Mutational analysis of an antibody Fv designed against a ribonuclease P protein

The surface covered by the binder lay on the ribonuclease P protein component from Micrococcales. It comprised a β-sheet face with exposed valines and a glycine, together with an adjoining loop and helical segments, and was bordered by lysines and arginines.

Target sequence: MVVVQMRTHSMTDPGPTRVGFVVSKAVGDAVTRNRVKRILRHAVAARLSQIGEGQDIVIRALPSASHGVSTTGSRRLRAEVDTLLDRVCESSPSRPSPLVSR

Starting Fv: VH: QVQLQESGPGLVAPSQSLSITCTVSGFSLTDYFVNWVRQPPGKGLEWLGMINNDGTTSYNSALKSRLSISKDNSKSQVFLKMNSLHTDDTARYYCAREKDDTLDYWGQGTTVTVSS VL: DIVLTQSPASLSASVGETVTITCRASGNIDNELAWYQQKQGKSPQLLVYYNFILGDGVPSRFSGSGSGTQYSLKINSLQPDDFGSYYCQHSEDNSLTFGGGTKLEIK

The two are predicted to dock like this:
């Protein structure tokens, strides 16, 4: 239902992480798209601290994300986002560890 | 490999109709939207309209009464028709594929000159 | 429909300089803005979508910023190949709108 991509900022001064939620007309009408966007925002908000700073993340909804507006579909959509974020965070070790944590 | 190619008449007289064909390859018209955009000589880009994957159309409100967009999925072709041409309709006409609310692949465009 | 106003209409700059062009929307568009580059005699090409996400193969010296109704495209360290016209774009359910364009010329 979604694709997740992450890129590390190439600058020497890492800025705050930016997240784009690309939910196009192919997903459905404005009501459907706004509902999909809300689900995606909530899923990412729960994970922002794990992602850290200096990243650009895009979450792109595929047309099948329109099924995510149901109760069952929204659980599957959220679970898919969590799985994809886990994979992207595992494959991107370039972010330095927090110096304050032990 | 995604490609779009426009084919049009070149020169058309005022008050006549314009027909342009966009032939696509490397993707299916059942999966993507296609847009028409024109550019008068030395001017900016003007959106004309679009046809979505299910055949529903939308048009630039200023031109809507003169425009018609259709397609043939089996031939991989999208069609633009514009009626009641004026010399102001002289432009380069593009078709472009829409993905994620943007136009990621464009044809090379075809120039249409409206002149007596 | 949303109206996009680009400024400046034209800009002269030298290779190696940094330039910024702007796009103002008539209403809040929530980062749903794309940027296109059109080199002389060529078709437009997508540079940036969703304000800050670079298209495939686009160099990192291009960057988008802004929010709400005010957006900018920044080009660091201009190269000879960067000269041409730039357009911003927004789309809604039944419409797609371009800005008026910014022509970037060699000084």
């Amino acid at each position: 239902m979604v694709v997740v991509q992450m890129r590390t900022h190439s600058m020497t001064d890492p800025g705050p992480t930016r997240v784009g939620f690309v939910v196009s007309k192919a997903v459905g009408d404005a009501v459907t798209r706004n509902r999909v966007k809300r689900i995606l925002r909530h899923a990412v908000a729960a994970r922002l601290s794990q992602i850290g700073e200096g990243q650009d993340i895009v979450i792109r909804a595929l047309p099948s994300a329109s099924h995510g507006v149901s109760t069952t579909g929204s659980r599957r959509l959220r679970a898919e986002v969590d799985t994809l974020l886990d994979r992207v965070c595992e494959s991107s070790p370039s972010r330095p560890s927090p110096l304050v944590s032990r | 490999q995604v490609q779009l190619q426009e084919s049009g008449p070149g020169l058309v007289a005022p008050s006549q109709s314009l027909s342009i064909t966009c032939t696509v390859s490397g993707f299916s018209l059942t999966d993507y939207f296609v847009n028409w955009v024109r550019q008068p000589p030395g001017k900016g880009l003007e959106w004309l309209g679009m046809i979505n994957n299910d055949g529903t159309t939308s048009y630039n409100s200023a031109l809507k009464s003169r425009l018609s967009i259709s397609k043939d999925n089996s031939k991989s072709q999208v069609f633009l028709k514009m009626n009641s041409l004026h010399t102001d309709d002289t432009a380069r006409y593009y078709c472009a594929r829409e993905k994620d609310d943007t136009l990621d692949y464009w044809g090379q465009g075809t120039t249409v000159t409206v002149s007596s | 429909d949303i109206v996009l106003t680009q400024s400046p209409a034209s800009l002269s700059a030298s290779v190696g300089e940094t330039v910024t062009i702007t796009c103002r929307a008539s209403g809040n568009i929530d980062n749903e803005l794309a940027w296109y580059q059109q080199k002389q005699g060529k078709s437009p090409q997508l540079l940036v979508y969703y304000n800050f996400i670079l298209g495939d193969g686009v160099p990192s010296r291009f960057s988008g910023s802004g929010s709400g109704t005010q957006y900018s495209l920044k080009i660091n360290s201009l190269q000879p190949d960067d000269f041409g016209s730039y357009y911003c774009q927004h789309s809604e359910d039944n419409s797609l709108t371009f800005g008026g364009g910014t022509k970037l010329e060699i000084k």

All structures and effects described here were computed, and binding was never measured. Binder residues carry the prefix HC (heavy chain) or LC (light chain) and are numbered sequentially along each chain; unprefixed residues belong to the target. Each design was built on and compared with the reference, the best design up to that point.

The first design combined LC E32->Y in CDR-L1 with LC I53->W in CDR-L2. The glutamate had formed a salt bridge with K37, and the isoleucine had rested on V58. With both mutations, the binder was expected to bind more tightly, and it became the reference. LC Y32 lay against K37 and hydrogen-bonded to the F21 backbone, LC W53 spanned Q5, M6, R7, D56, I57 and V58, and the LC L54 backbone bonded to R7. Wider coverage of the sheet and the new bonds may both have helped.

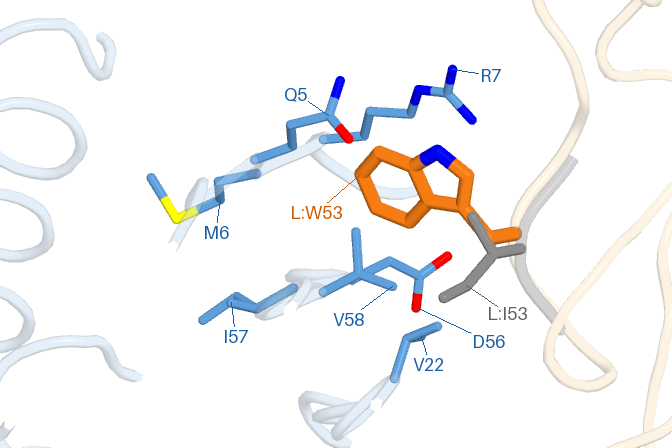
LC I53->W beside Q5, M6, R7, D56, I57 and V58, with the old side chain gray, the new one orange and target residues blue. Here and below, any dashes link polar atoms that lie close in one sampled model; the discussion ignores those that don't recur across predictions.

HC D100->Y and LC S91->D replaced a CDR-H3 aspartate that touched V22 and paired with R60, and a CDR-L3 serine hydrogen-bonded to K25. Through these mutations, predicted affinity fell sharply. The complex could not be modelled reliably, although loss of the charge pair with R60 was one plausible cause.

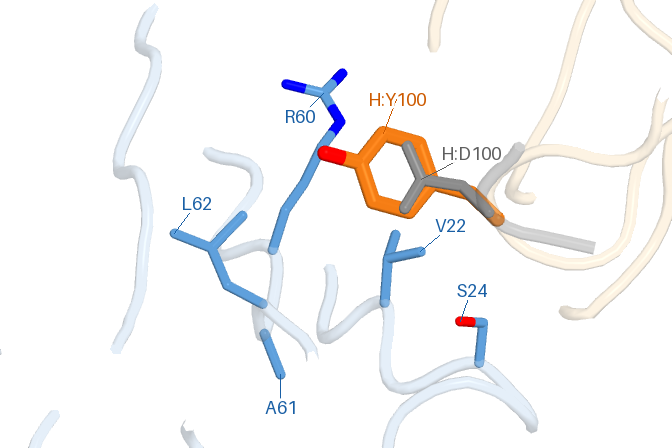
HC D100->Y near V22, S24 and R60.

HC F33->E and LC Y49->I altered a CDR-H1 ring lying against K25 and A26, and a framework tyrosine that grazed Q5, V22, V58 and R60. The probable result was a loss in affinity. Both new side chains made only glancing contact, and LC Y50 slipped off V22, suggesting weaker packing.

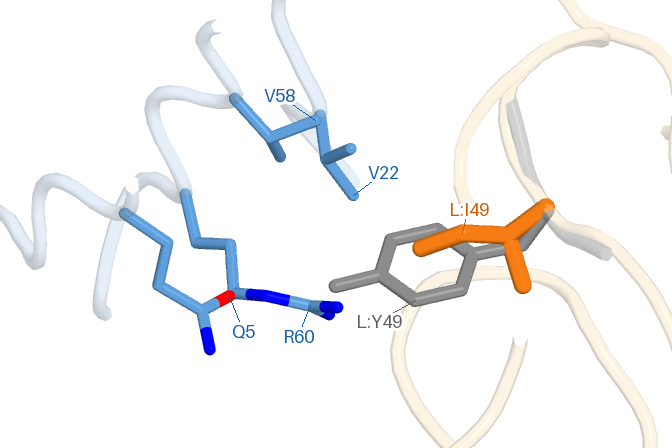
LC Y49->I near Q5, V22, V58 and R60.

HC F33->I alone replaced the same ring over K25 and A26. It likely left complex formation about unaffected, and the reference was kept. Isoleucine still met K25, which gained a hydrogen bond to the LC E92 backbone. A nonpolar side chain apparently sufficed without being aromatic.

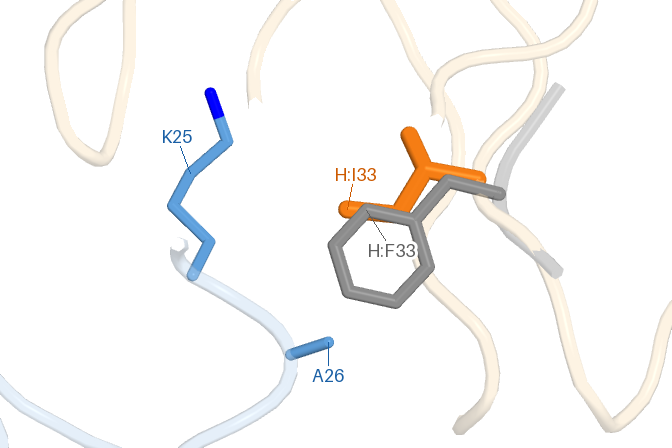
HC F33->I beside K25 and A26.

LC F52->Y added a hydroxyl to a CDR-L2 ring covering R18, V19, G20, D56 and V58. Once it was in the sequence, computed affinity was lower. Tyrosine hydrogen-bonded to the G20 and I57 backbones but retained packing only with R18 and D56. The bonds perhaps failed to repay the lost packing and the cost of stripping water from the hydroxyl.

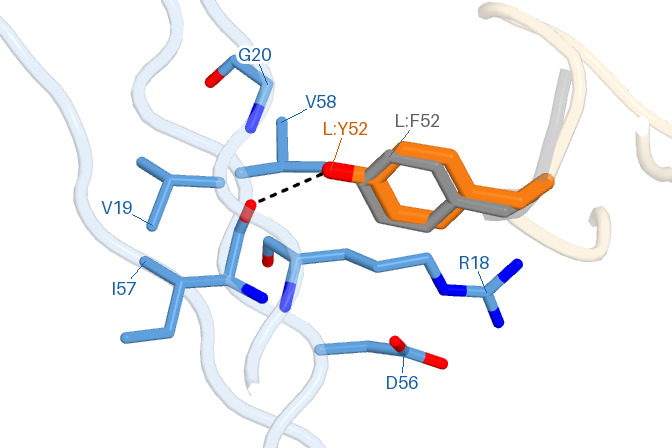
LC F52->Y among R18, V19, G20, D56, I57 and V58.

LC Y50->S shortened a CDR-L2 residue resting on G20 and V22. Introducing it was predicted to leave binding roughly intact, and it was not carried forward. Serine only brushed V22 and V58, but contacts gained elsewhere, including a salt bridge from LC D30 to R41, may have compensated.

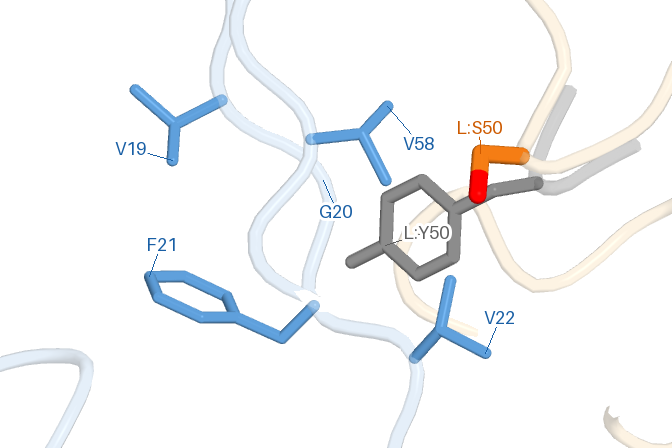
LC Y50->S near G20, V22 and V58.

LC Y50->E put an acid in place of that same tyrosine over G20 and V22. With this mutation, the binder was expected to bind far less tightly. No dependable binding geometry emerged. Since serine was tolerated, burying a charge against a nonpolar patch was a likelier cause than losing the ring.

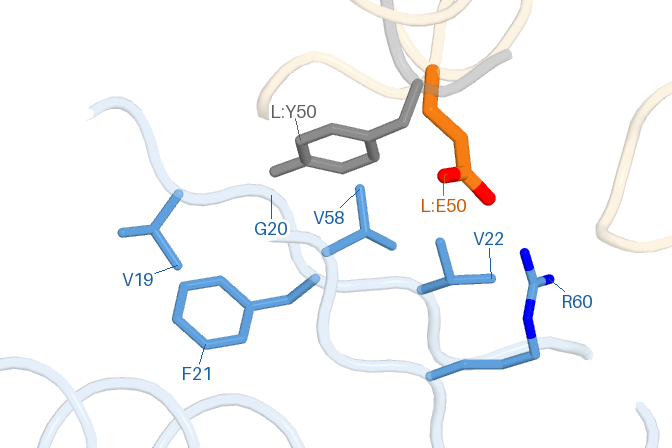
LC Y50->E near G20, V22, V58 and R60.

LC Y50->G and LC F52->I removed two rings that together covered R18, V19, G20, V22, D56 and V58. Through this pair, modelled affinity dropped steeply, and the binder's placement became uncertain. The smaller residues may have covered too little of the sheet, and glycine may have loosened the loop.

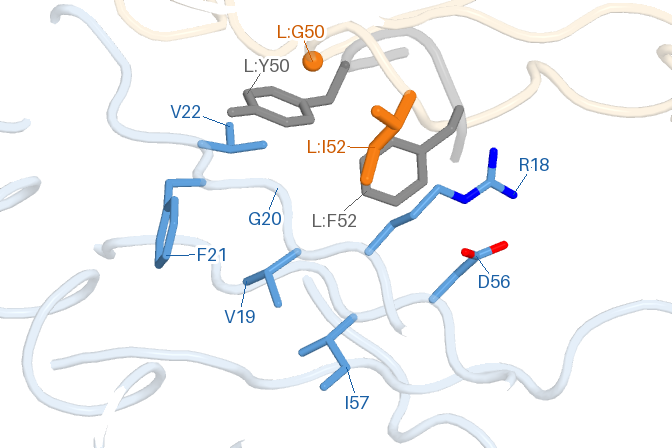
LC F52->I and LC Y50->G near R18, G20, V22 and D56.

HC E98->R and LC Y49->W changed a CDR-H3 glutamate paired with K25 and the tyrosine that skimmed Q5, V22, V58 and R60. The prediction pointed to a large loss in affinity. New contacts could not be assigned, but arginine would be expected to repel K25, and the bulkier tryptophan may also have contributed.

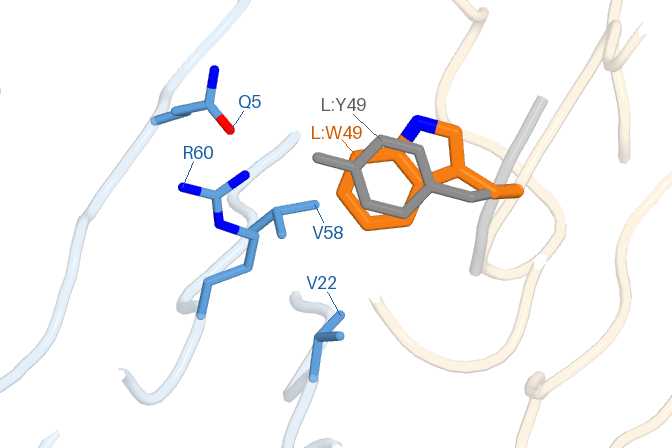
LC Y49->W near Q5, V22, V58 and R60.

LC F52->W enlarged the ring over R18, V19, G20, D56 and V58. It likely favored complex formation, and this design became the reference. Tryptophan kept those partners except V58 and added none, so the contacts alone did not explain the gain. A broad ring without a hydroxyl may have better suited the flat surface around G20.

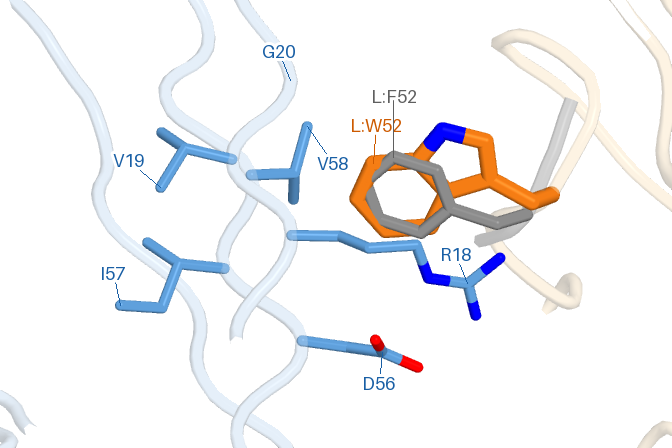
LC F52->W among R18, V19, G20, D56 and V58.

HC D100->R and LC E92->Q replaced the aspartate contacting V22 and R60 and a CDR-L3 glutamate that scarcely reached K25. Once both were present, predicted affinity was much lower. No trustworthy complex was obtained; repulsion from R60 and the loss of two acids facing a basic surface were plausible causes.

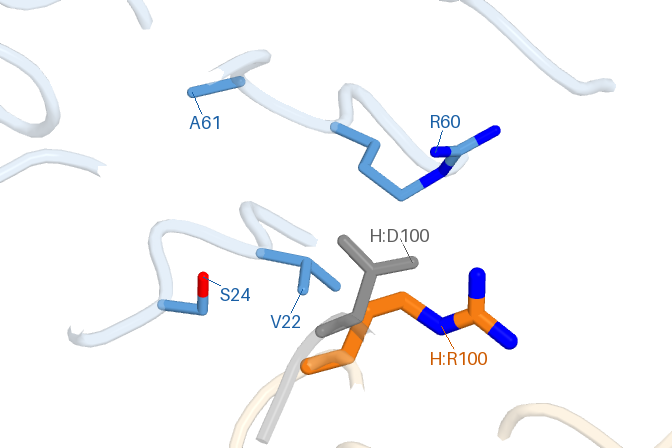
HC D100->R near V22, S24, R60 and A61.

LC Y32->H was paired with LC Y49->R. In the reference, the former tyrosine bonded to the F21 and V23 backbones and touched V22 and K37, while the latter leaned on R60. Introducing the pair was predicted to lower binding. Histidine lost both hydrogen bonds, possibly for lack of reach. Arginine bonded to Q5 but brought a presumably unfavorable positive charge close to R60.

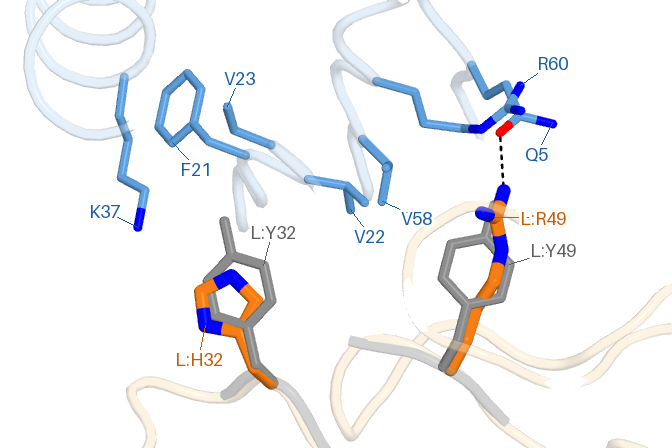
LC Y32->H and LC Y49->R with Q5, F21, V23, K37 and R60.

HC D100->K and LC Y50->H replaced the acidic partner of R60 and the ring on G20 and V22. With these mutations, the binder was expected to bind much less tightly, and its position was poorly defined. Every design lacking HC D100 had thus fared badly, suggesting that its salt bridge mattered, although each carried a second mutation.

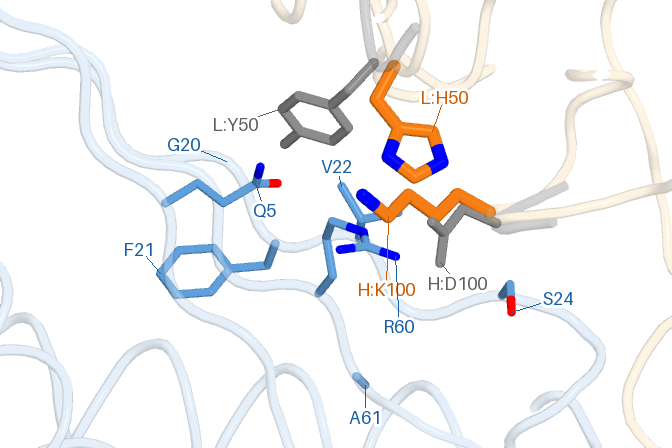
HC D100->K and LC Y50->H, overlaid on the earlier design's pose, near G20, V22 and R60.

HC T56->K in CDR-H2 and LC N51->S in CDR-L2 changed two residues with no stable target contact. Through these mutations, computed affinity rose, and both entered the reference. Neither new residue engaged the target consistently; elsewhere, LC Y49 settled against V22 and HC M50 drew back from K25. These shifts did not clearly explain the gain, and neither mutation could be credited alone.

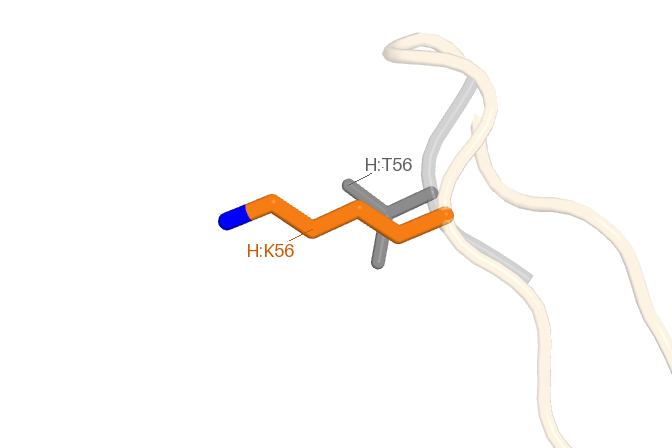
HC T56->K, with no target residue close enough to be drawn.

LC Y49->R alone replaced the tyrosine now lying against V22 and R60. The probable outcome was a loss in affinity. Arginine gave up that packing and sat close to R60, consistent with a penalty for bringing like charges together.

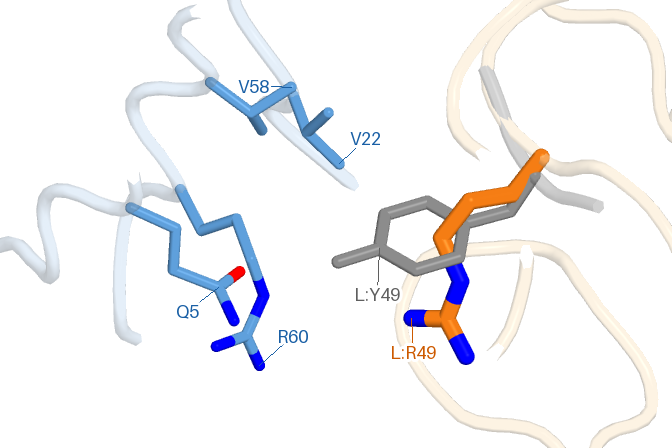
LC Y49->R near Q5, V22, V58 and R60.

HC M50->Y and LC W53->Y changed a CDR-H2 methionine marginally touching K25 and the tryptophan spanning Q5 to R7 and D56 to V58. The pair likely disfavored complex formation. HC Y50 rested against K25, but LC Y53 lost M6, and LC Y49 exchanged its R60 contact for a hydrogen bond to Q5. Reduced sheet coverage was a possible cause, though the mutations were not separated.

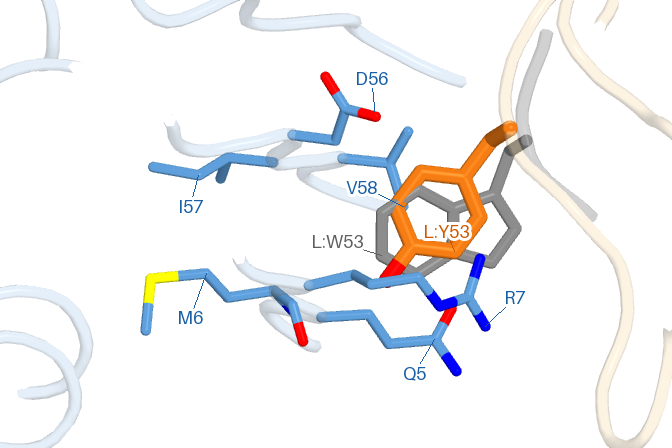
LC W53->Y beside Q5, M6, R7, D56, I57 and V58.

LC Y32->F removed the hydroxyl from the tyrosine that bonded to the F21 and V23 backbones and lay against K37. Once it was in place, predicted affinity was lower. Phenylalanine retained K37 but made neither hydrogen bond. Together with the histidine design, this suggested that the position needed a hydroxyl able to reach the backbone.

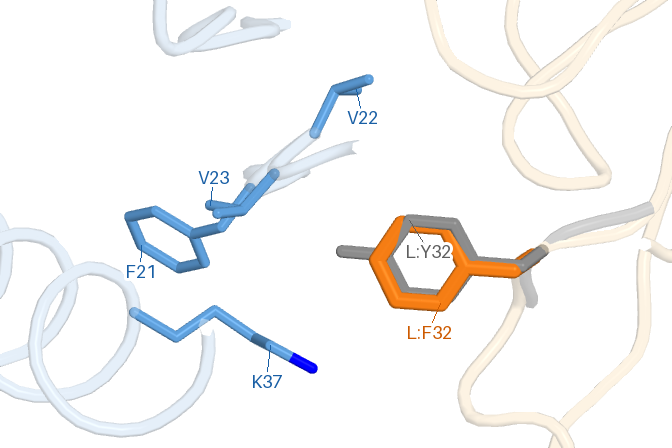
LC Y32->F near F21, V22, V23 and K37.

LC Y32->F was then combined with LC W52->Y, replacing the same hydrogen-bonding tyrosine and the tryptophan over R18, V19, G20 and D56. Introducing both was predicted to lower binding greatly. LC F32 rested only on V22, while LC Y52 touched R18, D56 and V58 and bonded to the R18, G20 and I57 backbones. Each residue had been unfavorable singly, and their penalties probably accumulated despite the new bonds.

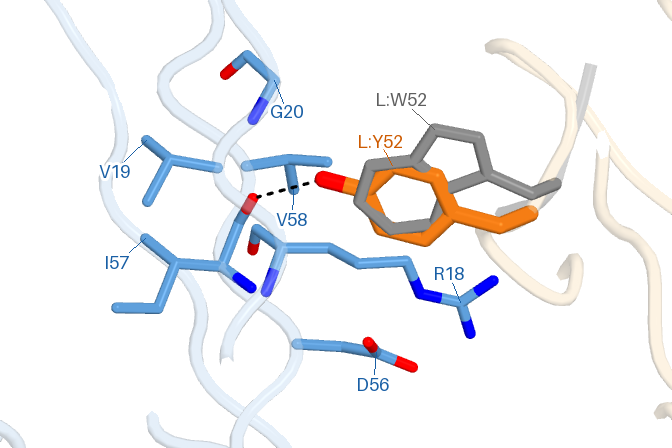
LC W52->Y among R18, G20, D56, I57 and V58.

The best design overall carried HC T56->K, LC E32->Y, LC N51->S, LC F52->W and LC I53->W. It was predicted to bind far better than the starting Fv, and its interface was modelled with confidence.

Final Fv: VH: QVQLQESGPGLVAPSQSLSITCTVSGFSLTDYFVNWVRQPPGKGLEWLGMINNDGKTSYNSALKSRLSISKDNSKSQVFLKMNSLHTDDTARYYCAREKDDTLDYWGQGTTVTVSS VL: DIVLTQSPASLSASVGETVTITCRASGNIDNYLAWYQQKQGKSPQLLVYYSWWLGDGVPSRFSGSGSGTQYSLKINSLQPDDFGSYYCQHSEDNSLTFGGGTKLEIK

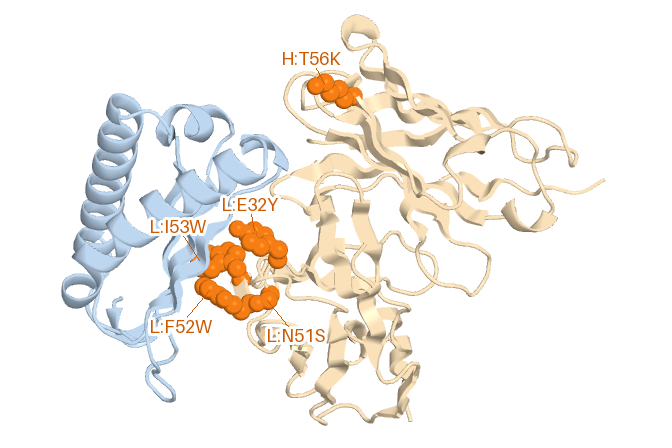
The final complex, with the target pale blue, the binder pale orange and side chains that differ from the start as orange spheres.

Overall, the predictions favored aromatic coverage of the sheet, with acids facing its basic rim. They preferred tryptophan at LC 52 over G20, tyrosine at LC 32 to bond with the F21 and V23 backbones, and tyrosine at LC 49 against V22 and R60. Paired mutations also supported tryptophan at LC 53, acids at HC 98 and HC 100 opposite K25 and R60, and, for unclear reasons, HC K56 with LC S51. Further salt bridges joined HC D101 to K25, LC D56 to R7 and LC D93 to R33, but were not tested. HC 33 tolerated isoleucine and LC 50 tolerated serine. The predictions disfavored positive side chains in place of those facing R60 or K25, an acid over G20 and V22, and tyrosine at LC 52, even when it added hydrogen bonds.